# Side-chain replacements in a minibinder against an HPr family phosphocarrier protein

The target is an HPr family phosphocarrier protein from a Planctomycetaceae bacterium, or possibly one domain of it.

Target sequence: MGDDSSFNGDSVRRSVRLECANGLHLTPITALVKKASEFGADIRIRFDGKMANAKSAMDLMLLGATFGAELDVEVTGDDALPAMEAIASVLAEKRD

Starting minibinder sequence: SLNLERKEDEFAGRLGRAVKQYRKDAKELGEKEAKRRLKKKLLKLAKDIKKFLKKVKAAGEEKTETGKKIQFMLQVVEDNIKFASN

Modelled complex:
């Protein structure tokens, strides 16, 4: 008889390919943290068995993501859909 | 001239390489030794960034885009030192 209220669509999950030529270094990390901080959503990025809070530069650097890495992005919150689109856009932006 | 962009690239490169080496060391040598080595490198990096930021402040360039990036980088370095100290 359970009603799974978490099913009401607050969480989205998506695989996003990292297109930064030099990987997830400080420049794209700064952009990602700034963008992620615009949203109330909880934004988690997973790679290589590690998880990062997208609002934490330290977490993101510890991921060790390189060019072409497949990042598992999970966004939870009322603004999850626009947050996911914004985060995917930053991750997919090509950078030198 | 201070050449802020070149120094920002230099510091960012040192930070990135230190963190990359930490991940490798943690797998090969264990977390405790990896953190010890990371902390040593980051303490030197933080000292060099602080010294350069004094020059940036004296030149009135703290609020330039690149000056702000270097200040943010010092904060990130200090957070990683705290991580490596635990």
């Amino acid at each position: 008889m359970g009603d799974d209220s978490s099913f009401n669509g607050d969480s989205v999950r998506r695989s996003v390919r990292l297109e930064c030529a030099n990987g997830l270094h400080l420049t794209p990390i700064t952009a990602l943290v700034k963008k992620a901080s615009e949203f109330g959503a909880d934004i988690r990025i997973r790679f290589d068995g590690k998880m990062a809070n997208a609002k934490s530069a330290m977490d993101l650097m510890l991921l060790g993501a390189t060019f072409g890495a497949e990042l598992d992005v999970e966004v939870t919150g009322d603004d999850a859909l626009p947050a996911m689109e914004a985060i995917a856009s930053v991750l997919a932006e090509k950078r030198d | 001239s201070l050449n802020l962009e070149r120094k920002e690239d230099e510091f960012a490169g040192r930070l990135g390489r230190a963190v990359k080496q930490y991940r490798k060391d943690a797998k090969e040598l264990g977390e405790k030794e990896a953190k010890r080595r990371l902390k040593k490198k980051l303490l030197k990096l933080a000292k060099d960034i602080k010294k350069f930021l004094k020059k940036v402040k004296a030149a009135g360039e703290e609020k330039t885009e690149t000056g702000k990036k270097i200040q943010f980088m010092l904060q990130v370095v200090e957070d990683n030192i705290k991580f490596a100290s635990n």

All structures and binding effects described here are computed predictions, not measurements.

## Round 1: L15G + D79G

With L15G in binder helix 1 and D79G in helix 3, the design is predicted to bind worse than the starting sequence, which is the baseline. Neither design can be placed reliably on the target, so contacts do not explain the difference. Glycine removes the side chain and adds backbone flexibility, which may destabilize both helices.

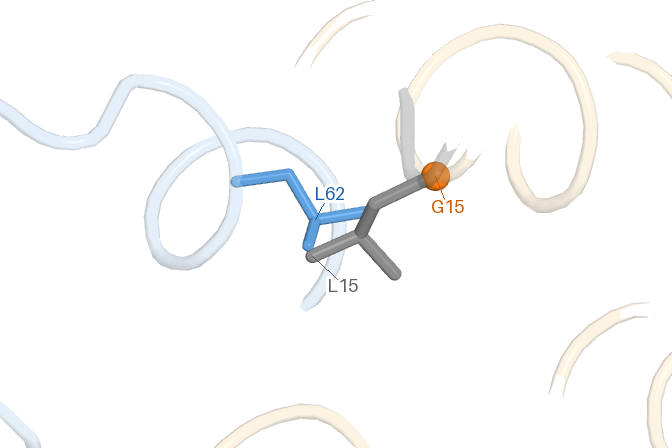
L15G near target L62, with the old binder laid onto the new pose; old side chains are gray, new ones orange and target residues blue. The close-ups each come from a single predicted structure, whose polar contacts are dashed; the description keeps to bonds found in a majority of the models.

## Round 2: R23Y

R23Y, in binder helix 1, reduces predicted binding. A flexible, positively charged side chain gives way to a neutral aromatic ring. The binder's position on the target is uncertain with either residue, so the loss cannot be traced to a contact.

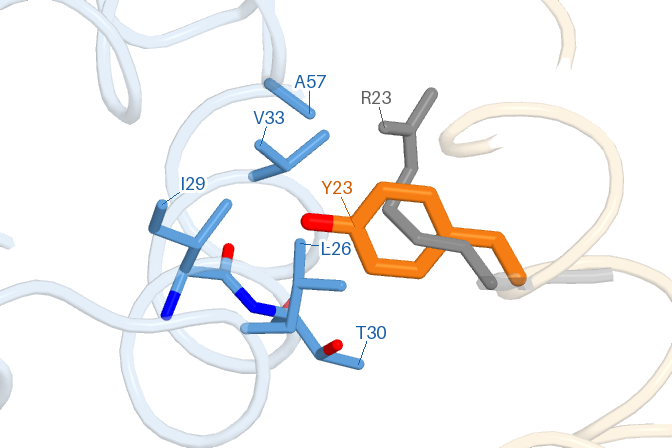
R23Y with target L26, I29, T30, V33 and A57, the old binder laid onto the new pose.

## Round 3: L15F + R23T

The L15F + R23T variant is predicted to bind more weakly than the baseline. Both replacements lie in binder helix 1, where phenylalanine adds hydrophobic bulk and threonine removes a charge. Threonine branches close to the backbone and suits helices less well than arginine, a possible cost, although no dependable model of the complex supports an explanation.

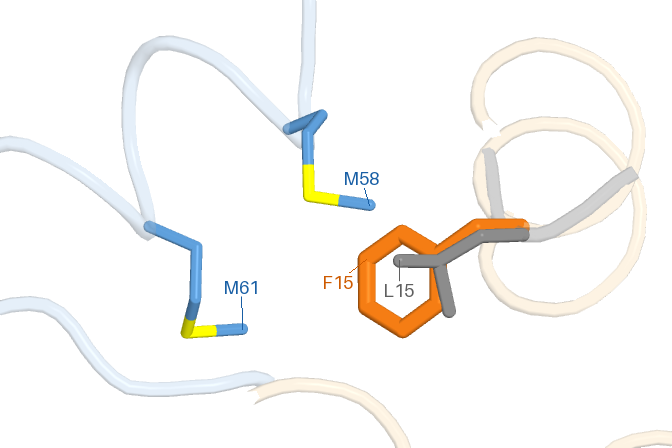
L15F near target M58 and M61, with the old binder laid onto the new pose.

## Round 4: L15F + V19I

Predicted binding is reduced by L15F + V19I. These binder positions sit about one turn apart on helix 1, and both become larger while staying hydrophobic. The extra nonpolar surface yields no well-defined interface, and neither replacement can be singled out as the cause.

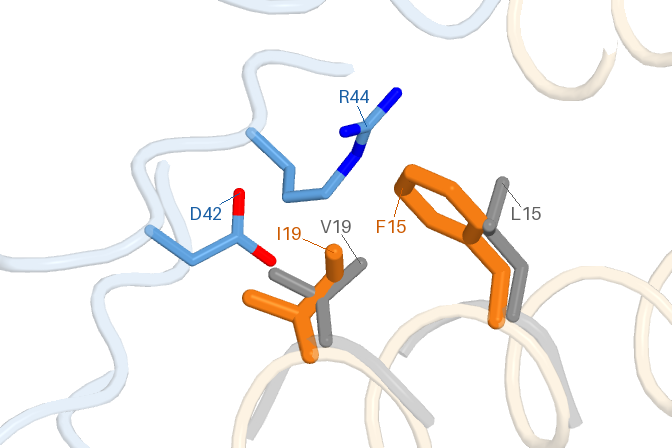
L15F + V19I with target D42 and R44, the old binder laid onto the new pose.

## Round 5: M73Q

The binder carrying M73Q in helix 3 is predicted to bind worse. Glutamine has roughly the reach of methionine but ends in a polar amide instead of a nonpolar thioether. The binding mode remains unresolved, leaving the reason open.

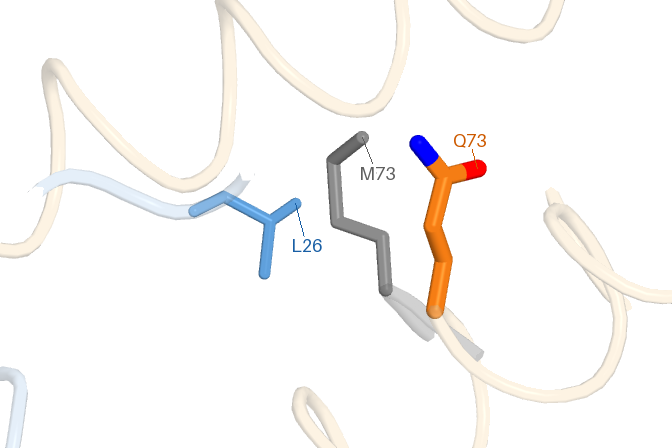
M73Q beside target L26.

## Round 6: Y22S + F83L

Y22S + F83L gives reduced predicted binding. The binder loses an aromatic ring from helix 1 and another from helix 3, receiving a small polar residue and an aliphatic one in their place. Less surface is available for burial, which could matter, but the models are too uncertain to identify lost contacts.

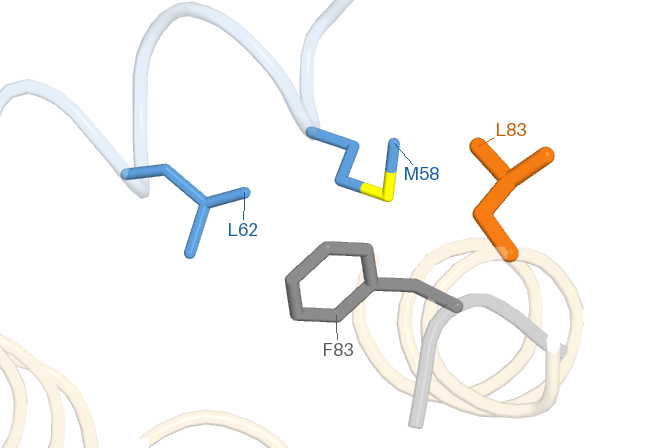
F83L with target M58 and L62.

## Round 7: R23N + F72L

With R23N + F72L, the design is predicted to bind more weakly. Asparagine shortens and neutralizes the binder side chain in helix 1, while leucine keeps the helix 3 site hydrophobic without a ring. Neither this variant nor the baseline docks convincingly, so the result has no structural explanation.

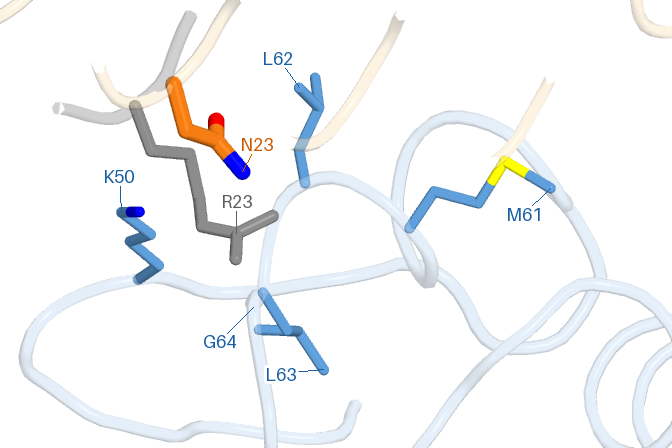
R23N with target K50, M61, L62, L63 and G64.

## Round 8: V76I + D79T

The pair V76I + D79T is predicted to bind worse than the baseline. It adds a little hydrophobic bulk to binder helix 3 and removes a negative charge about one turn along. Threonine, like isoleucine, is branched near the backbone, but whether shape or charge matters cannot be read from these uncertain complexes.

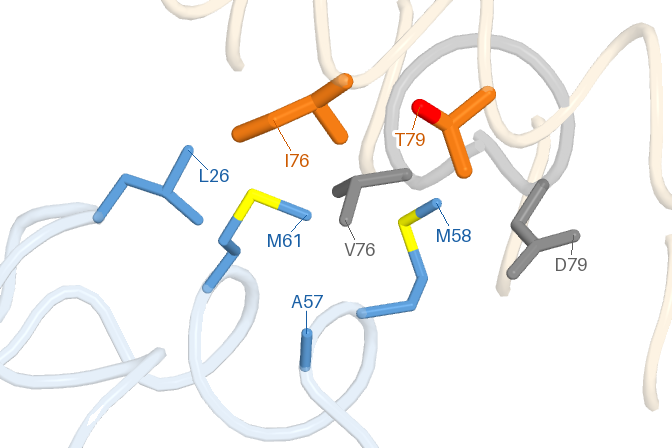
V76I + D79T with target L26, A57, M58 and M61.

## Round 9: L15R + V76T

L15R + V76T reduces predicted binding. Two hydrophobic binder residues become polar: helix 1 gains a positive charge, and helix 3 gains a hydroxyl with little change in size. Such groups are costly to bury without partners, although no trustworthy placement shows whether they are buried here.

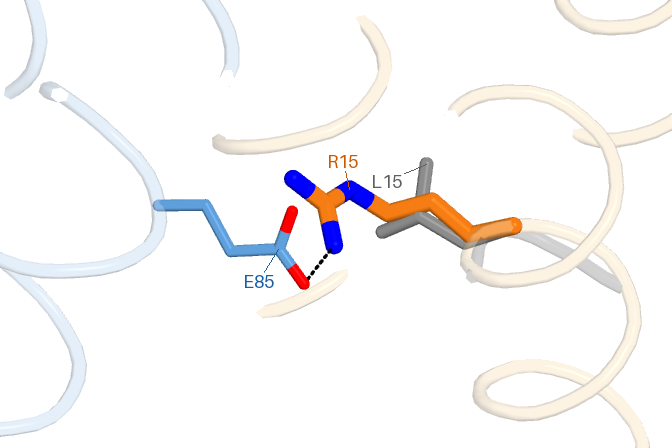
L15R near target E85, with the old binder laid onto the new pose.

## Round 10: L15G + V76L

The L15G + V76L design is predicted to bind more weakly. It strips a side chain from binder helix 1 and lengthens one on helix 3. Leucine generally favors helices more than valine, and glycine much less than either. No reliable contacts are available to separate their effects, and the starting sequence remains the baseline.

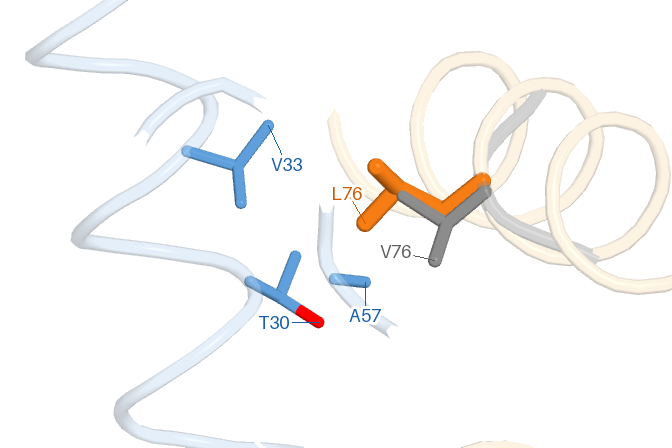
V76L with target T30, V33 and A57, the old binder laid onto the new pose.

## Round 11: G16D

With G16D alone, the design is predicted to bind far better. Where glycine leaves the binder without a settled position, the new aspartate in helix 1 rests against target H25 and forms a hydrogen bond to the backbone of target L26.

H25 lies in a loop just before the helix containing L26. Backbone NH groups at the start of a helix often lack partners, and a short carboxylate side chain suits them well. D16 therefore plausibly provides a directional anchor that fixes the binder's orientation. Removing a glycine may also steady helix 1. G16D is carried forward as the baseline.

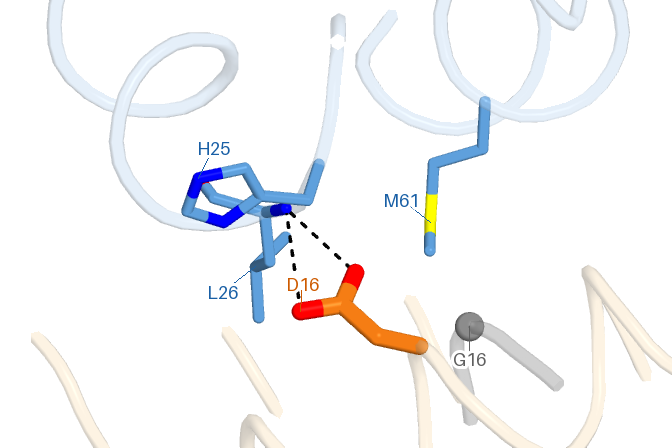
G16D with target H25, L26 and M61.

## Round 12: E8Y + M73S

Predicted binding is improved by E8Y + M73S. In binder helix 1, E8 has no persistent contact with the target, whereas Y8 forms a hydrogen bond to target T27. The rigid ring may hold a hydroxyl within reach of a partner that the flexible glutamate misses.

In helix 3, binder M73 lies against target L26, which the shorter S73 only grazes. Binder A12 and V76 now contact L26, suggesting that the smaller residue lets this leucine settle differently between the helices. The two replacements are not tested separately, so neither takes sole credit. Both join G16D in the baseline.

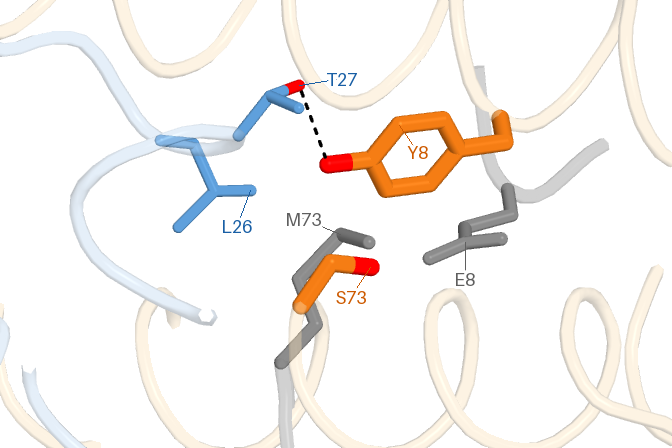
E8Y + M73S with target L26 and T27.

## Round 13: L15I + V19E

The L15I + V19E variant is predicted to bind far worse. In the baseline, binder L15 presses against target L26 and M61, and binder V19 also meets M61. After these helix 1 replacements, the complex no longer has a dependable arrangement.

Glutamate would bring a charge against a nonpolar methionine, and isoleucine moves the branch point of a side chain already fitted between target residues. Either could disrupt the hydrophobic patch. Both replacements are discarded.

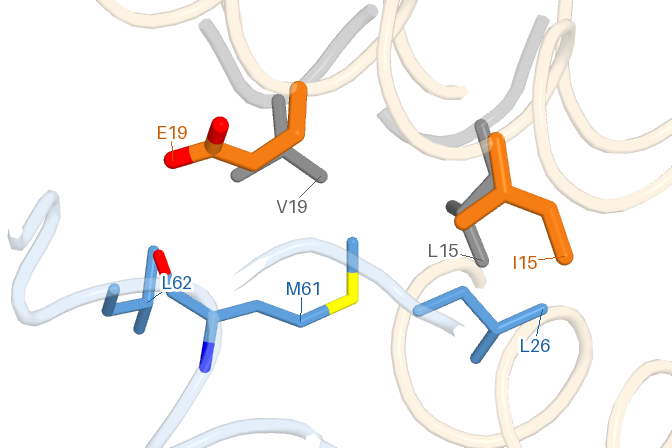
L15I + V19E with target L26, M61 and L62.

## Round 14: D79E + N80F

D79E + N80F, both in binder helix 3, improves predicted binding by a large margin. Binder N80 only skims target M58 and M61, whereas F80 sits firmly against M58, M61 and L62. A broad aromatic ring suits this cluster of nonpolar side chains better than a small polar amide.

Binder position 79 makes only marginal contact with target M58 as either aspartate or glutamate, and binder V76 loses its contact with target L26. The contacts point to F80 as the likelier source of the gain, but no variant isolates it, and glutamate may help by favoring the helix. Both replacements enter the baseline.

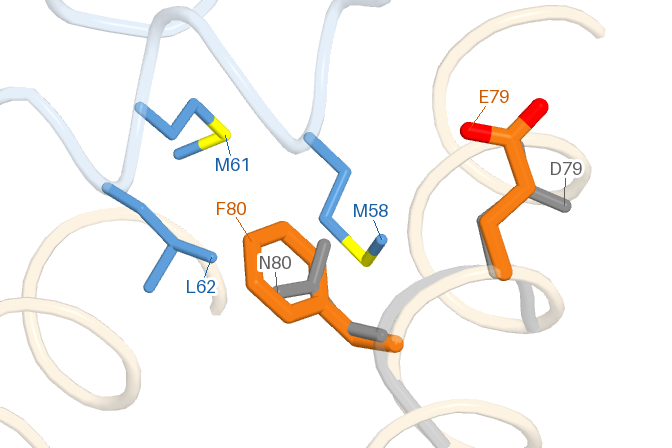
D79E + N80F with target M58, M61 and L62.

## Round 15: L15F + F83L

With L15F + F83L, the binder is predicted to bind far more weakly. In the baseline, L15 in binder helix 1 contacts target L26 and M61, while F83 in helix 3 covers target M58. The variant has no reliable placement.

Both sites stay hydrophobic, so shape is the likely issue: a ring may crowd position 15, and leucine may cover M58 less fully. Each replacement also accompanies reduced predicted binding in earlier rounds, though never on its own. The baseline keeps L15 and F83.

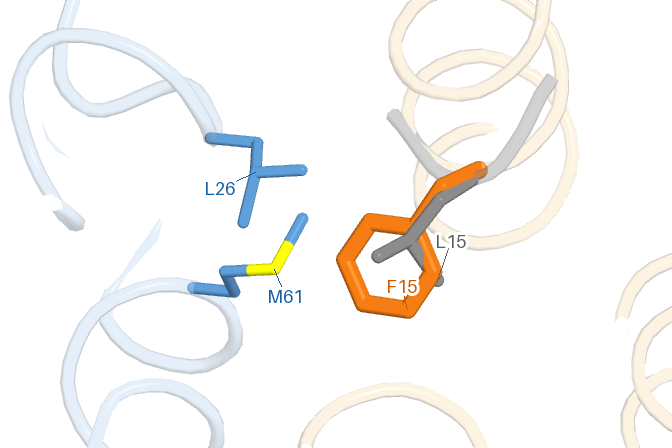
L15F with target L26 and M61, the variant laid onto the earlier design's pose.

## Round 16: F72H + E79R

Predicted binding is greatly reduced by F72H + E79R in binder helix 3. Binder F72 lies across target T30, V33 and A57, while binder E79 just brushes target M58. With the replacements, the binding mode becomes uncertain.

Histidine keeps a ring but is smaller and more polar, probably a poor match for this largely nonpolar patch. The charge reversal at position 79 may also contribute, despite the light contact there. Neither replacement is retained.

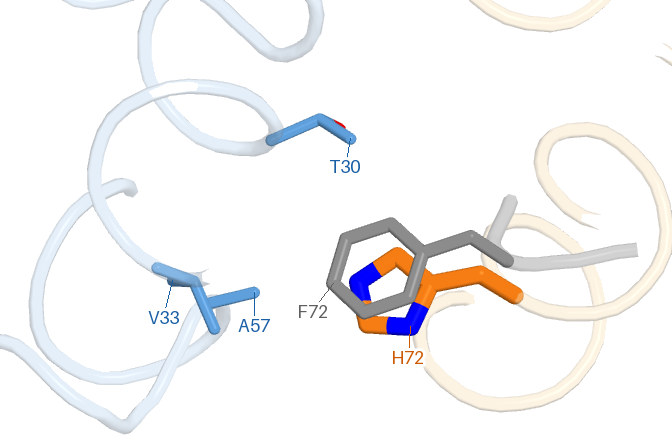
F72H with target T30, V33 and A57.

## Final design and what the predictions favor

The best design is the baseline from round 14, carrying E8Y + G16D + M73S + D79E + N80F. It is predicted to bind far better than the start, through a confidently modelled interface.

Final sequence: SLNLERKYDEFAGRLDRAVKQYRKDAKELGEKEAKRRLKKKLLKLAKDIKKFLKKVKAAGEEKTETGKKIQFSLQVVEEFIKFASN

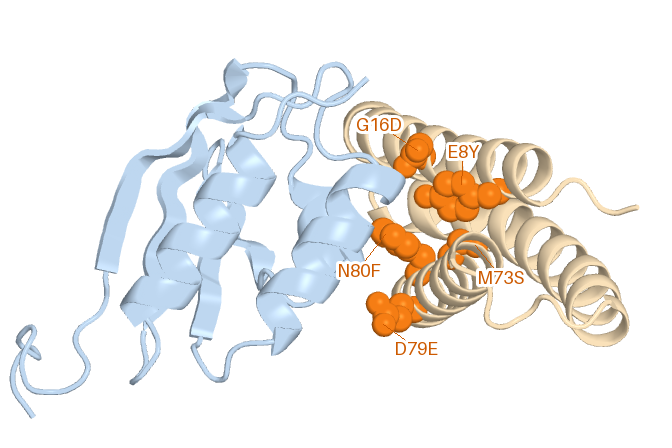
The final complex, with the target pale blue, the binder pale orange and side chains that differ from the start as orange spheres.

The predictions favor a hydrophobic face on binder helices 1 and 3, positioned by hydrogen bonds. Aspartate at binder position 16, meeting target H25 and the L26 backbone, is the only gain isolated to one replacement. Tyrosine at binder position 8 adds a hydrogen bond to target T27.

On helix 1, small or aliphatic residues suit the nonpolar contacts: binder A12 and L15 meet target L26, and binder L15 and V19 meet target M61. Further along, binder Y22 contacts target L62, and binder R23 contacts target G64.

On helix 3, the predictions favor phenylalanine at binder position 72 for target T30, V33 and A57, at 80 for target M58, M61 and L62, and at 83 for target M58. Binder V76 rests on target A57. A small serine at binder position 73 and an acidic residue at 79 accompany this arrangement.

The changes to avoid, judged mostly from paired replacements, are charged or polar residues on the hydrophobic face, reshaping binder L15, removing the rings at 22, 72 or 83, and exchanging R23.